# Tuning a minibinder against a Chloroflexota protein

The target is a pyridoxamine 5'-phosphate oxidase N-terminal domain-containing protein from Chloroflexota, possibly just one domain of it.

Target sequence: MPDSNGAMSPGELRMFLDERHLAIITTNGADGVPHSTPVWYLVENDGALAVIVLTNAVKLRNIERDALVSITIAPETRPYAYARYRGTASVHYDGVDGYPLAMAQRYMGNEPGRTWLEEQGQDPFAVIRLLDSSPQTWSDLELE

The starting design, a 68-residue minibinder: MARRRREITAEALVERARRKYEMFKDNPDPEVVALVAIYFISLAEDFEDEEARRELYSLARSLFRSIQ

A model of the two together, with the target as the first chain:
Amino acid sequence: MPDSNGAMSPGELRMFLDERHLAIITTNGADGVPHSTPVWYLVENDGALAVIVLTNAVKLRNIERDALVSITIAPETRPYAYARYRGTASVHYDGVDGYPLAMAQRYMGNEPGRTWLEEQGQDPFAVIRLLDSSPQTWSDLELE
Amino acid sequence: MARRRREITAEALVERARRKYEMFKDNPDPEVVALVAIYFISLAEDFEDEEARRELYSLARSLFRSIQ
């Protein structure tokens, strides 16, 4: 597909992101080697992606050292699509108490998400936000 | 910013992961089971304690086998 007109409209992008995908977040490792892990994500009202990280996680230490990150969603099922967000992440320790339940319910459904949270206890975490006003997207979502 | 000692120990991480494993291993939606397994893999890659890493991978493998 040789043309750049496969980019998603804002509505198509939001519909794609609302689906239950895994994302890969890439952070800058201390040794100069990228560190990549699968993550769950939320889409915020302003279009940012949000990721929950435990406070002593490697990816959080990487972000605190160098906040440039990339988040990519590229499912392997048809129709093929991807979205890539990149930029300077922000780290949030306060005002984030609602994120664990919202994240769990998004991926697991309402009741299993509550079950997940009951077992979570008071794990210390932060929320990573990445706002990219111009994410790179592509989709072959032409309706049949 | 004021310092807080808010870290999870490797032992607590593994204990909570084992409880999540027990709670979700029989979930009827195989995608939910897989998502929990992937969460354990992500934790294993985020922490440097080798015993915790091995246990987290072991739990993830057990979940993936359960949905074969």

The site on the target runs from a largely hydrophobic patch (W40, Y107, M108, W116), across a strand (H35 to V39), to a helix bearing the positively charged K59 and R61. The binder covers it with its first two helices and nearby loops.

Every structure and binding outcome here comes from computation, with no experimental measurement behind it. Each trial mutates the parent sequence, meaning the best design so far.

Trial 1. Binder L35 rests on target R20, W40 and Y107, binder V36 meets target W116, and binder E45 makes a backbone hydrogen bond to target H35. Is binding diminished in the L35F/V36I/E45L variant? Prediction: no, it is enhanced, and this becomes the parent sequence. F35 keeps its neighbors and adds a backbone hydrogen bond to target W40, I36 also reaches target M108, and L45 trades the hydrogen bond for packing against target T37. Fuller hydrophobic contact probably helps, though no single mutation can take the credit.

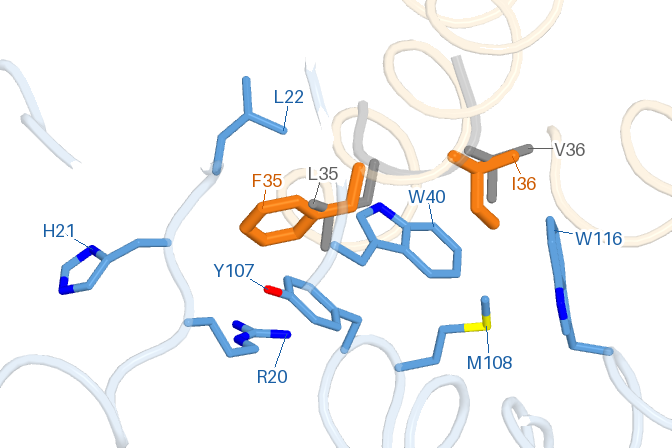
L35F and V36I near target W40, Y107, M108 and W116, with old side chains gray, new ones orange and target residues blue. In every panel, a dashed line is a polar contact in that particular model; a bond that most other predictions lack is treated as absent in the text.

Trial 2. Binder R19 touches target E119, while binder F35 and I36 cover the hydrophobic patch. Is R19P/F35W/I36D a gain-of-affinity combination? Prediction: no, it sharply reduces affinity. No reliable bound arrangement emerges. Proline may disrupt the first helix, and aspartate probably suits the nonpolar surroundings poorly.

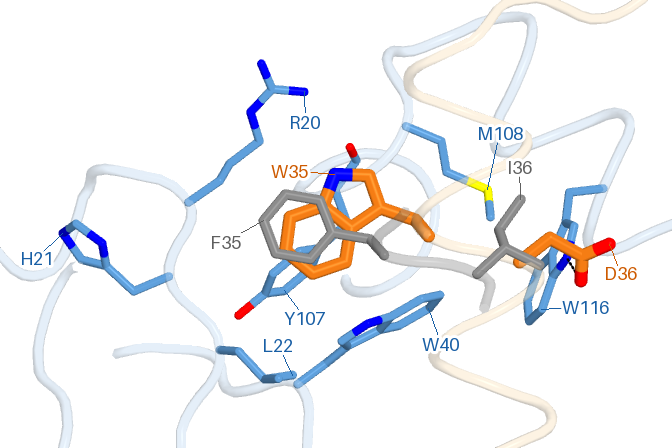
F35W and I36D with target W40, Y107, M108 and W116.

Trial 3. Binder A2 has no steady partner, binder R5 grazes target T55 and Y93, and binder V32 sits against target M108. Quick check on A2I/R5K/V32Y: gain, loss, or wash? Prediction: loss. I2 and K5 make no lasting contact, while Y32 touches target M108 and P112. These contacts don't explain the decline.

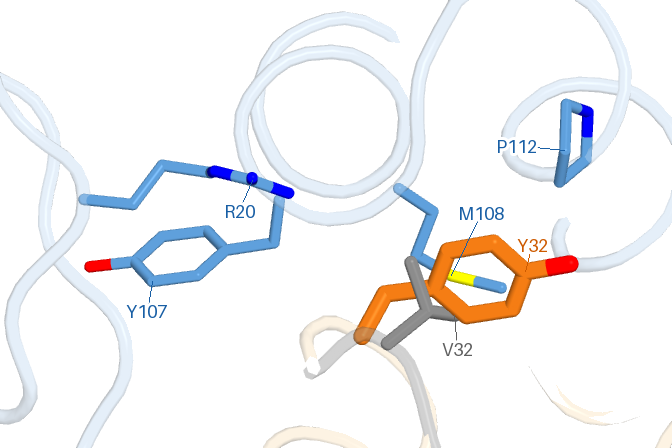
V32Y beside target M108 and P112.

Trial 4. Binder E7 meets target N56, and binder I38 lies against target L22 and P38. Binder D46 forms a salt bridge with target K59 and hydrogen bonds to target H35 and the V58 and K59 backbone. Does E7R/I38M/D46H diminish binding? Prediction: yes, greatly. The binder cannot be placed with confidence. Losing a carboxylate that suits the positively charged start of the target helix is a plausible cause.

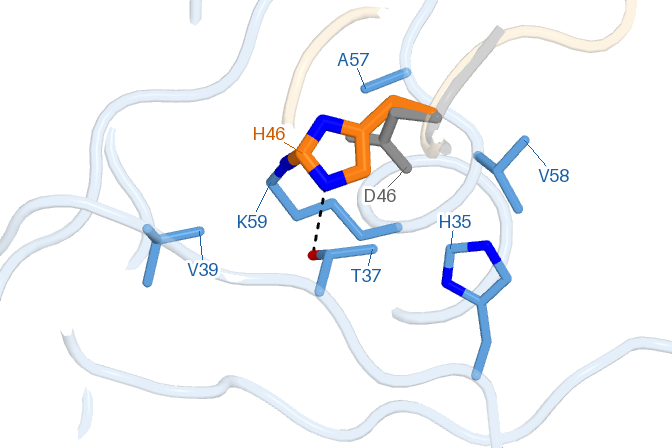
D46H with target H35, V58 and K59.

Trial 5. Binder S42 hydrogen bonds to the backbone of target P38, between binder F35 on the hydrophobic patch and binder D46 at target K59. Does F35L/S42Y/D46Q improve affinity? Prediction: no, affinity falls steeply. The bound geometry is uncertain, but tyrosine may crowd the target strand, and glutamine lacks aspartate's charge.

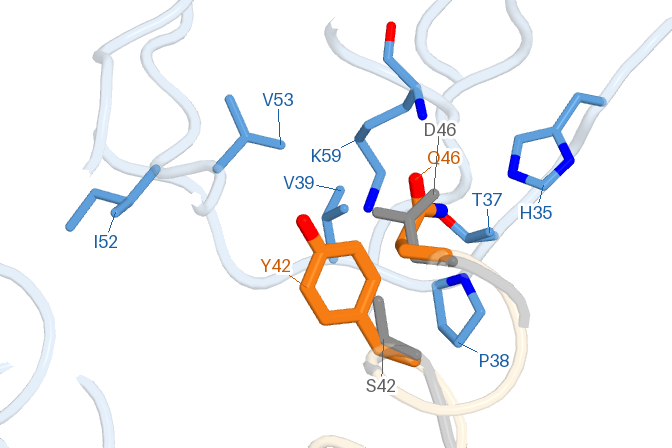
D46Q and S42Y, laid onto the earlier design's pose, near target H35, P38 and K59.

Trial 6. Binder R19 contacts target E119, and binder F35 and Y39 both touch target W40, with the tyrosine also reaching target W116. Is R19A/F35H/Y39A a gain, loss, or wash? Prediction: a wash, so the parent sequence stays. A19 meets target W116, H35 keeps phenylalanine's contacts and adds target L22, and A39 retains only target W40. Histidine's ring seems an adequate stand-in, and the large tyrosine looks dispensable in this combination.

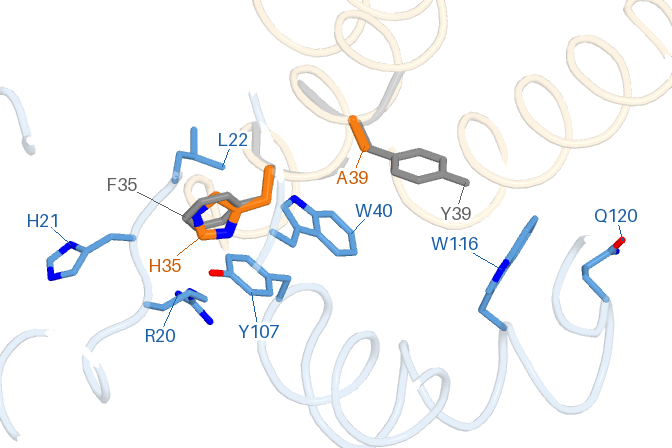
F35H and Y39A around target L22, W40, Y107 and W116.

Trial 7. Binder R19 touches target E119, binder I36 nestles against target M108 and W116, and binder E48 pairs with target R61. Is binding diminished in the R19K/I36Y/E48D variant? Prediction: yes, severely. There is no trustworthy pose to inspect. Both charges are preserved, so suspicion falls on tyrosine's bulk, though the shorter aspartate could contribute.

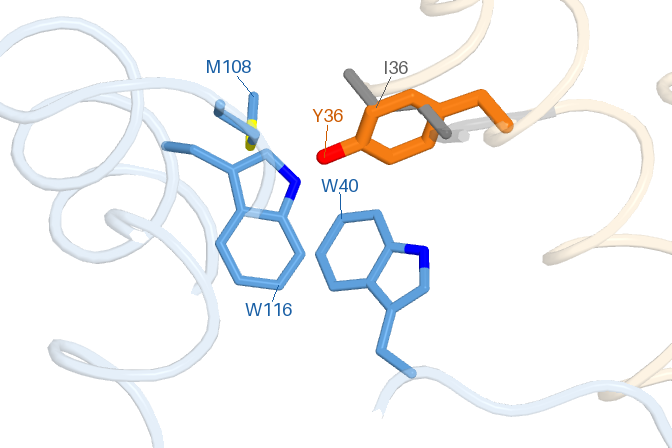
I36Y with target W40, M108 and W116.

Trial 8. Binder R4 and D29 brush target T55 and R20 respectively, and binder F35 lies against target R20, W40 and Y107. Does R4Y/D29E/F35Y raise affinity? Prediction: no, it is about unchanged. Y4 has no steady partner, E29 forms a salt bridge with target R20, and Y35 keeps the ring's packing while hydrogen bonding to that arginine's backbone. The new polar bonds may only repay the cost of displacing water.

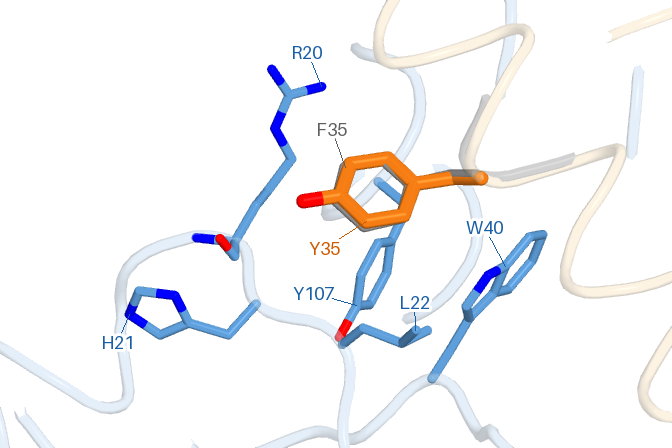
F35Y beside target R20, W40 and Y107.

Trial 9. Binder R19, D46 and E48 each face an opposite charge, at target E119, K59 and R61 respectively. Quick check on R19H/D46E/E48I: gain, loss, or wash? Prediction: a large loss. H19 only skims its partner, and I48 loses steady contact. E46 keeps the salt bridge but loses the hydrogen bond to target H35 and the backbone-to-backbone bond with target V58. Side-chain length may matter here as well as charge, although the other mutations cloud that reading.

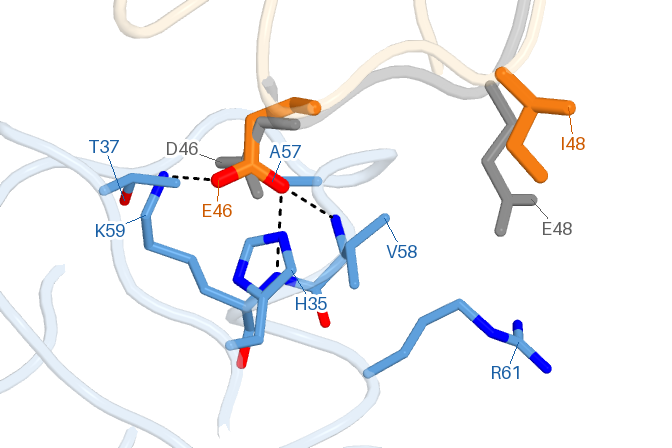
D46E and E48I near target H35, V58, K59 and R61.

Trial 10. Binder F24 covers target M108, P112, T115 and W116, binder F35 meets target R20, W40 and Y107, and binder L45 touches target T37. Does F24S/F35E/L45T weaken binding? Prediction: yes, it is weaker. S24 merely grazes target W116, and E35 packs only against target Y107, though its backbone bond survives. T45 keeps its neighbor and adds a backbone hydrogen bond to target H35. Stripping out aromatic packing is the likely cost.

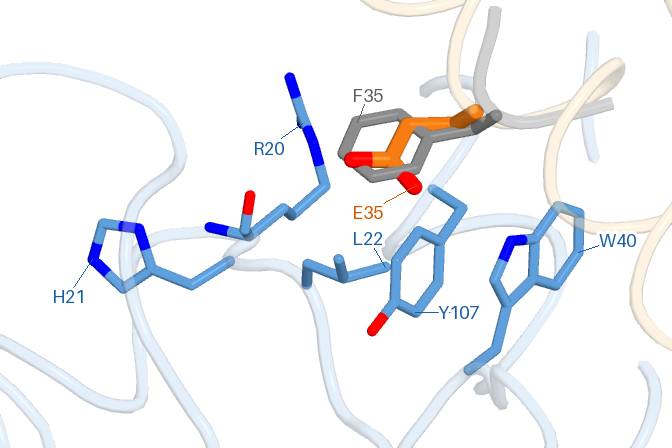
F35E with target R20, W40 and Y107.

Trial 11. Binder D29 brushes target R20, binder F47 rests on target L54, N56 and A57, and binder E48 engages target V58 and R61. Is D29S/F47T/E48L a gain-of-affinity combination? Prediction: no, affinity is much the same. S29 loses contact, T47 skims target N56, and L48 stays against target V58. Binder E7 takes over the salt bridge to target R61, which may offset the losses.

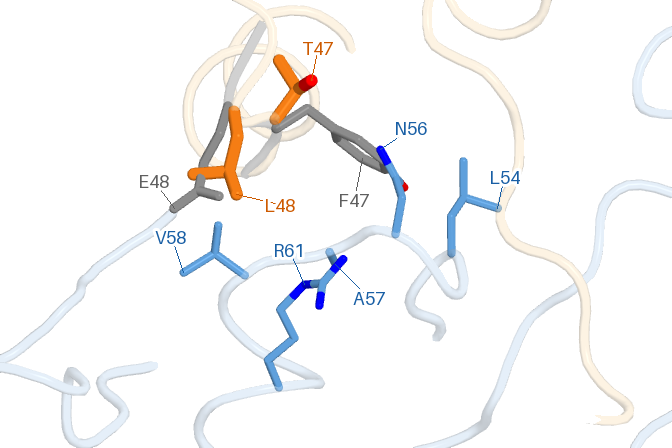
F47T and E48L near target L54, N56, V58 and R61.

Trial 12. Binder R4 and R5 lightly touch target T55, while binder L45 sits on target T37. Is R4F/R5I/L45F a gain, loss, or wash? Prediction: wash. F4 finds no steady partner, I5 grazes target T55 and P124, and F45 still meets only target T37. The larger ring apparently has nothing more to cover.

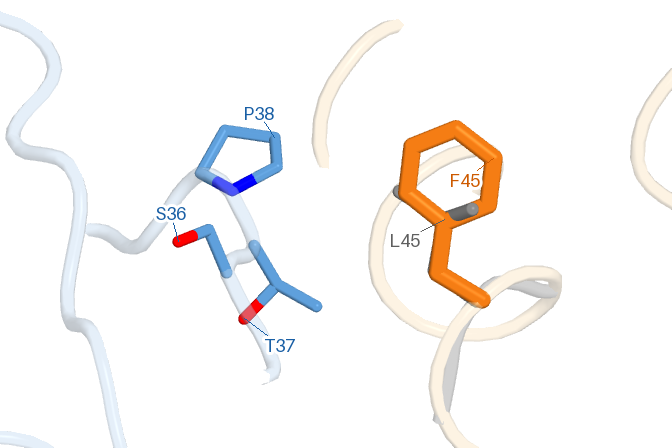
L45F beside target S36, T37 and P38.

Trial 13. Binder N27 skims target P112, binder I36 contacts target M108 and W116, and binder S42 bonds to the backbone of target P38. Is binding diminished in the N27K/I36R/S42N variant? Prediction: yes, drastically. The model offers no dependable placement. Arginine brings bulk and charge to a nonpolar spot, and asparagine may not fit where serine does.

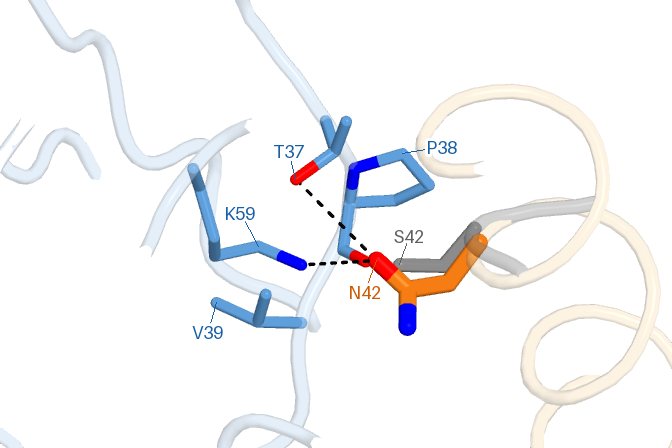
S42N with target T37, P38, V39 and K59.

Trial 14. Binder R5 brushes target T55 and Y93, binder R19 meets target E119, and binder Y39 spans target W40 and W116. Does R5G/R19K/Y39H improve affinity? Prediction: no, it holds about level. G5 makes no steady contact, while K19 and H39 keep their predecessors' partners, probably explaining the tolerance. This also makes R19K an unlikely culprit in trial 7.

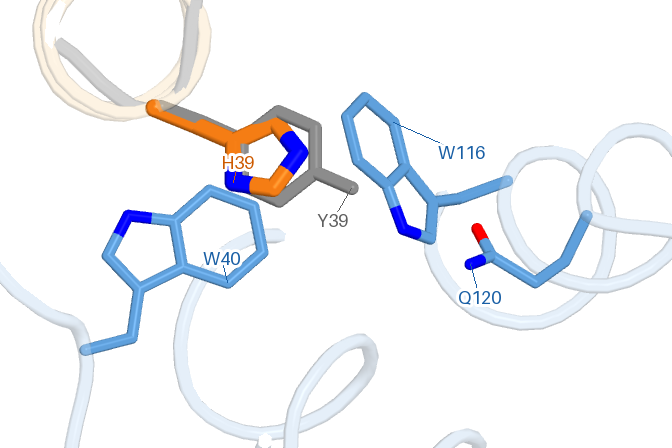
Y39H near target W40, W116 and Q120.

Trial 15. Binder R16 forms a salt bridge with target D123, binder F35 lies on the hydrophobic patch, and binder F47 covers target L54, N56 and A57. Quick check on R16M/F35T/F47M: gain, loss, or wash? Prediction: loss. Both methionines make only glancing contacts, and T35 hydrogen bonds to target W40 but loses the ring's packing. Thinner packing and the missing salt bridge could both contribute.

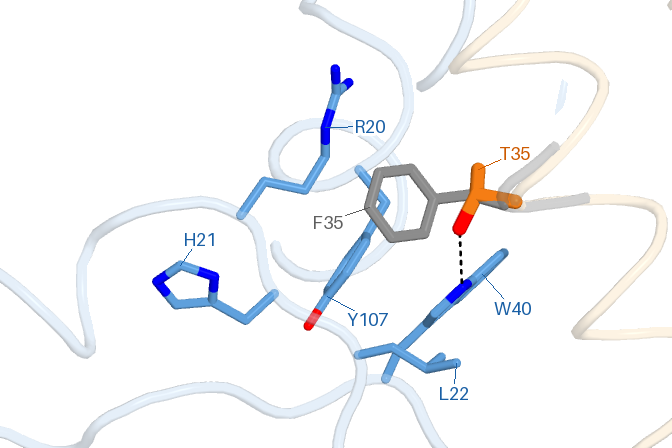
F35T with target R20, W40 and Y107.

Trial 16. Binder loop residues R3, N27 and D29 just reach target Y93, P112 and R20 respectively. Does R3D/N27F/D29Y diminish binding? Prediction: no, it is essentially unchanged. F27 settles against target P112, while D3 and Y29 have no lasting partners. These peripheral positions seem to matter little.

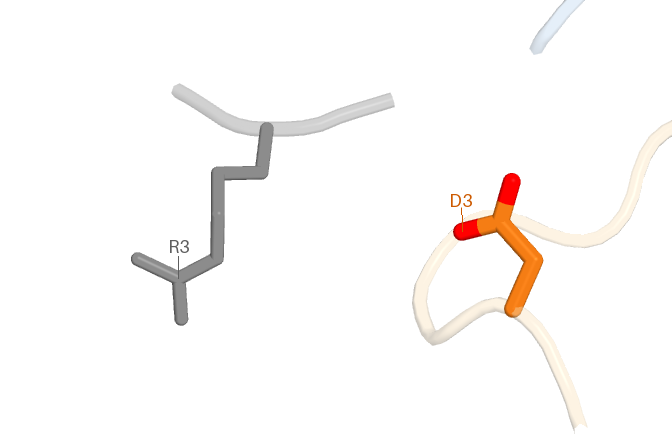
R3D, with the old binder laid onto the new pose and no target residue close enough to draw.

Trial 17. Binder A2, A34 and E55 sit in the opening loop, second helix and third helix respectively, none in steady contact with the target. Is A2N/A34R/E55K a gain-of-affinity combination? Prediction: yes, affinity improves, and this becomes the parent sequence. N2 and K55 remain unengaged, R34 grazes target L22, and binder E31 loses a salt bridge to target R20. The contacts don't explain the gain.

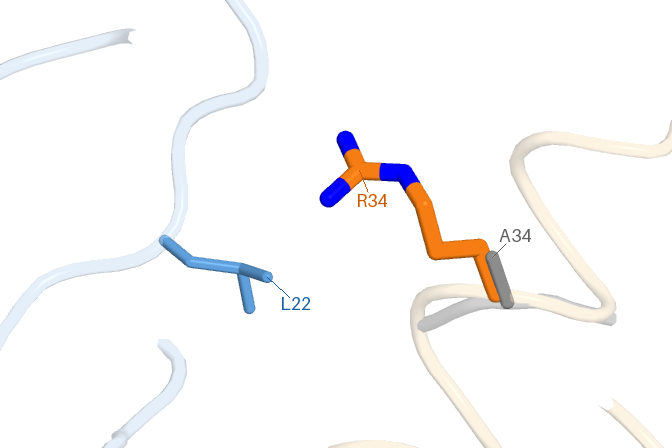
A34R beside target L22.

Trial 18. Binder L13 skims target L54, binder I41 has no steady partner, and binder D46 bonds to target H35, V58 and K59. Is L13F/I41V/D46S a gain, loss, or wash? Prediction: loss. F13 packs against target L54, N56 and D123, and V41 brushes target P38. S46 retains some hydrogen bonding but gives up the salt bridge and the bond to target H35. The added packing apparently cannot make up for the carboxylate.

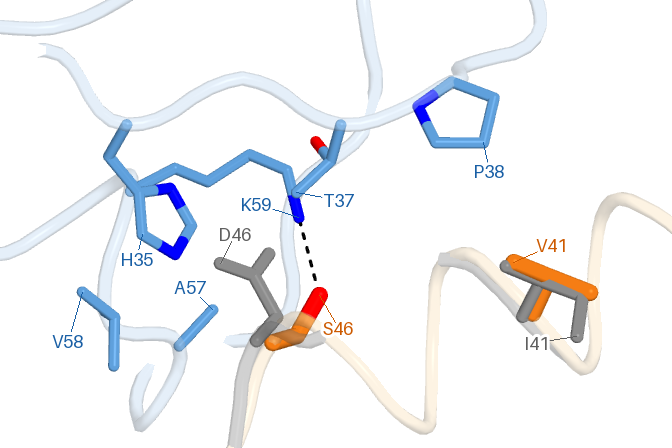
D46S and I41V near target H35, P38, V58 and K59.

Trial 19. Binder R5 grazes target T55 and Y93, binder L45 rests on target T37, and binder E48 pairs with target R61. Is binding diminished in the R5K/L45S/E48R variant? Prediction: yes, diminished. K5 loses contact, S45 keeps its neighbor, and R48 puts a positive charge beside target R61. Repulsion is a likely contributor, despite a new salt bridge from binder R34 to target E76.

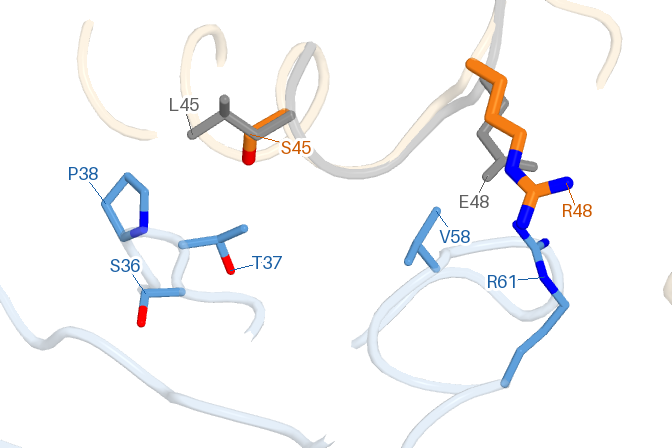
L45S and E48R with target T37, V58 and R61.

The best predicted design is the one from trial 17, which carries A2N, A34R, L35F, V36I, E45L and E55K.

Final sequence: MNRRRREITAEALVERARRKYEMFKDNPDPEVVRFIAIYFISLALDFEDEEARRKLYSLARSLFRSIQ

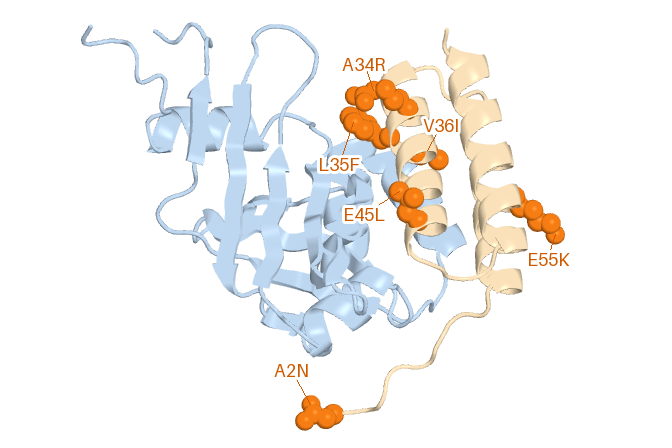
The final complex, with the target pale blue, the binder pale orange and side chains that differ from the start as orange spheres.

So what does this target want? Mutations always come in groups here, so preferences at single positions are inferences. On the hydrophobic patch, the predictions favor phenylalanine at binder position 24, a ring at 35 and a compact nonpolar residue such as isoleucine at 36. Phenylalanine, tyrosine and histidine all appear to serve at 35, whereas every variant with a charge or a large ring at 36 fares far worse.

Along the target strand and the charged helix, the predictions favor a small serine at binder position 42, leucine or phenylalanine at 45, and especially aspartate at 46, where every replacement tried accompanies a loss. Glutamate at binder position 48 complements target R61, though leucine is tolerated in a variant where another acid takes over. Binder positions 19 and 39 and the peripheral loop residues look more forgiving.

The predictions argue against removing the aromatic packing at binder positions 24 and 35, crowding 36 or 42, changing the length or charge of 46, and placing a positive side chain next to target R61.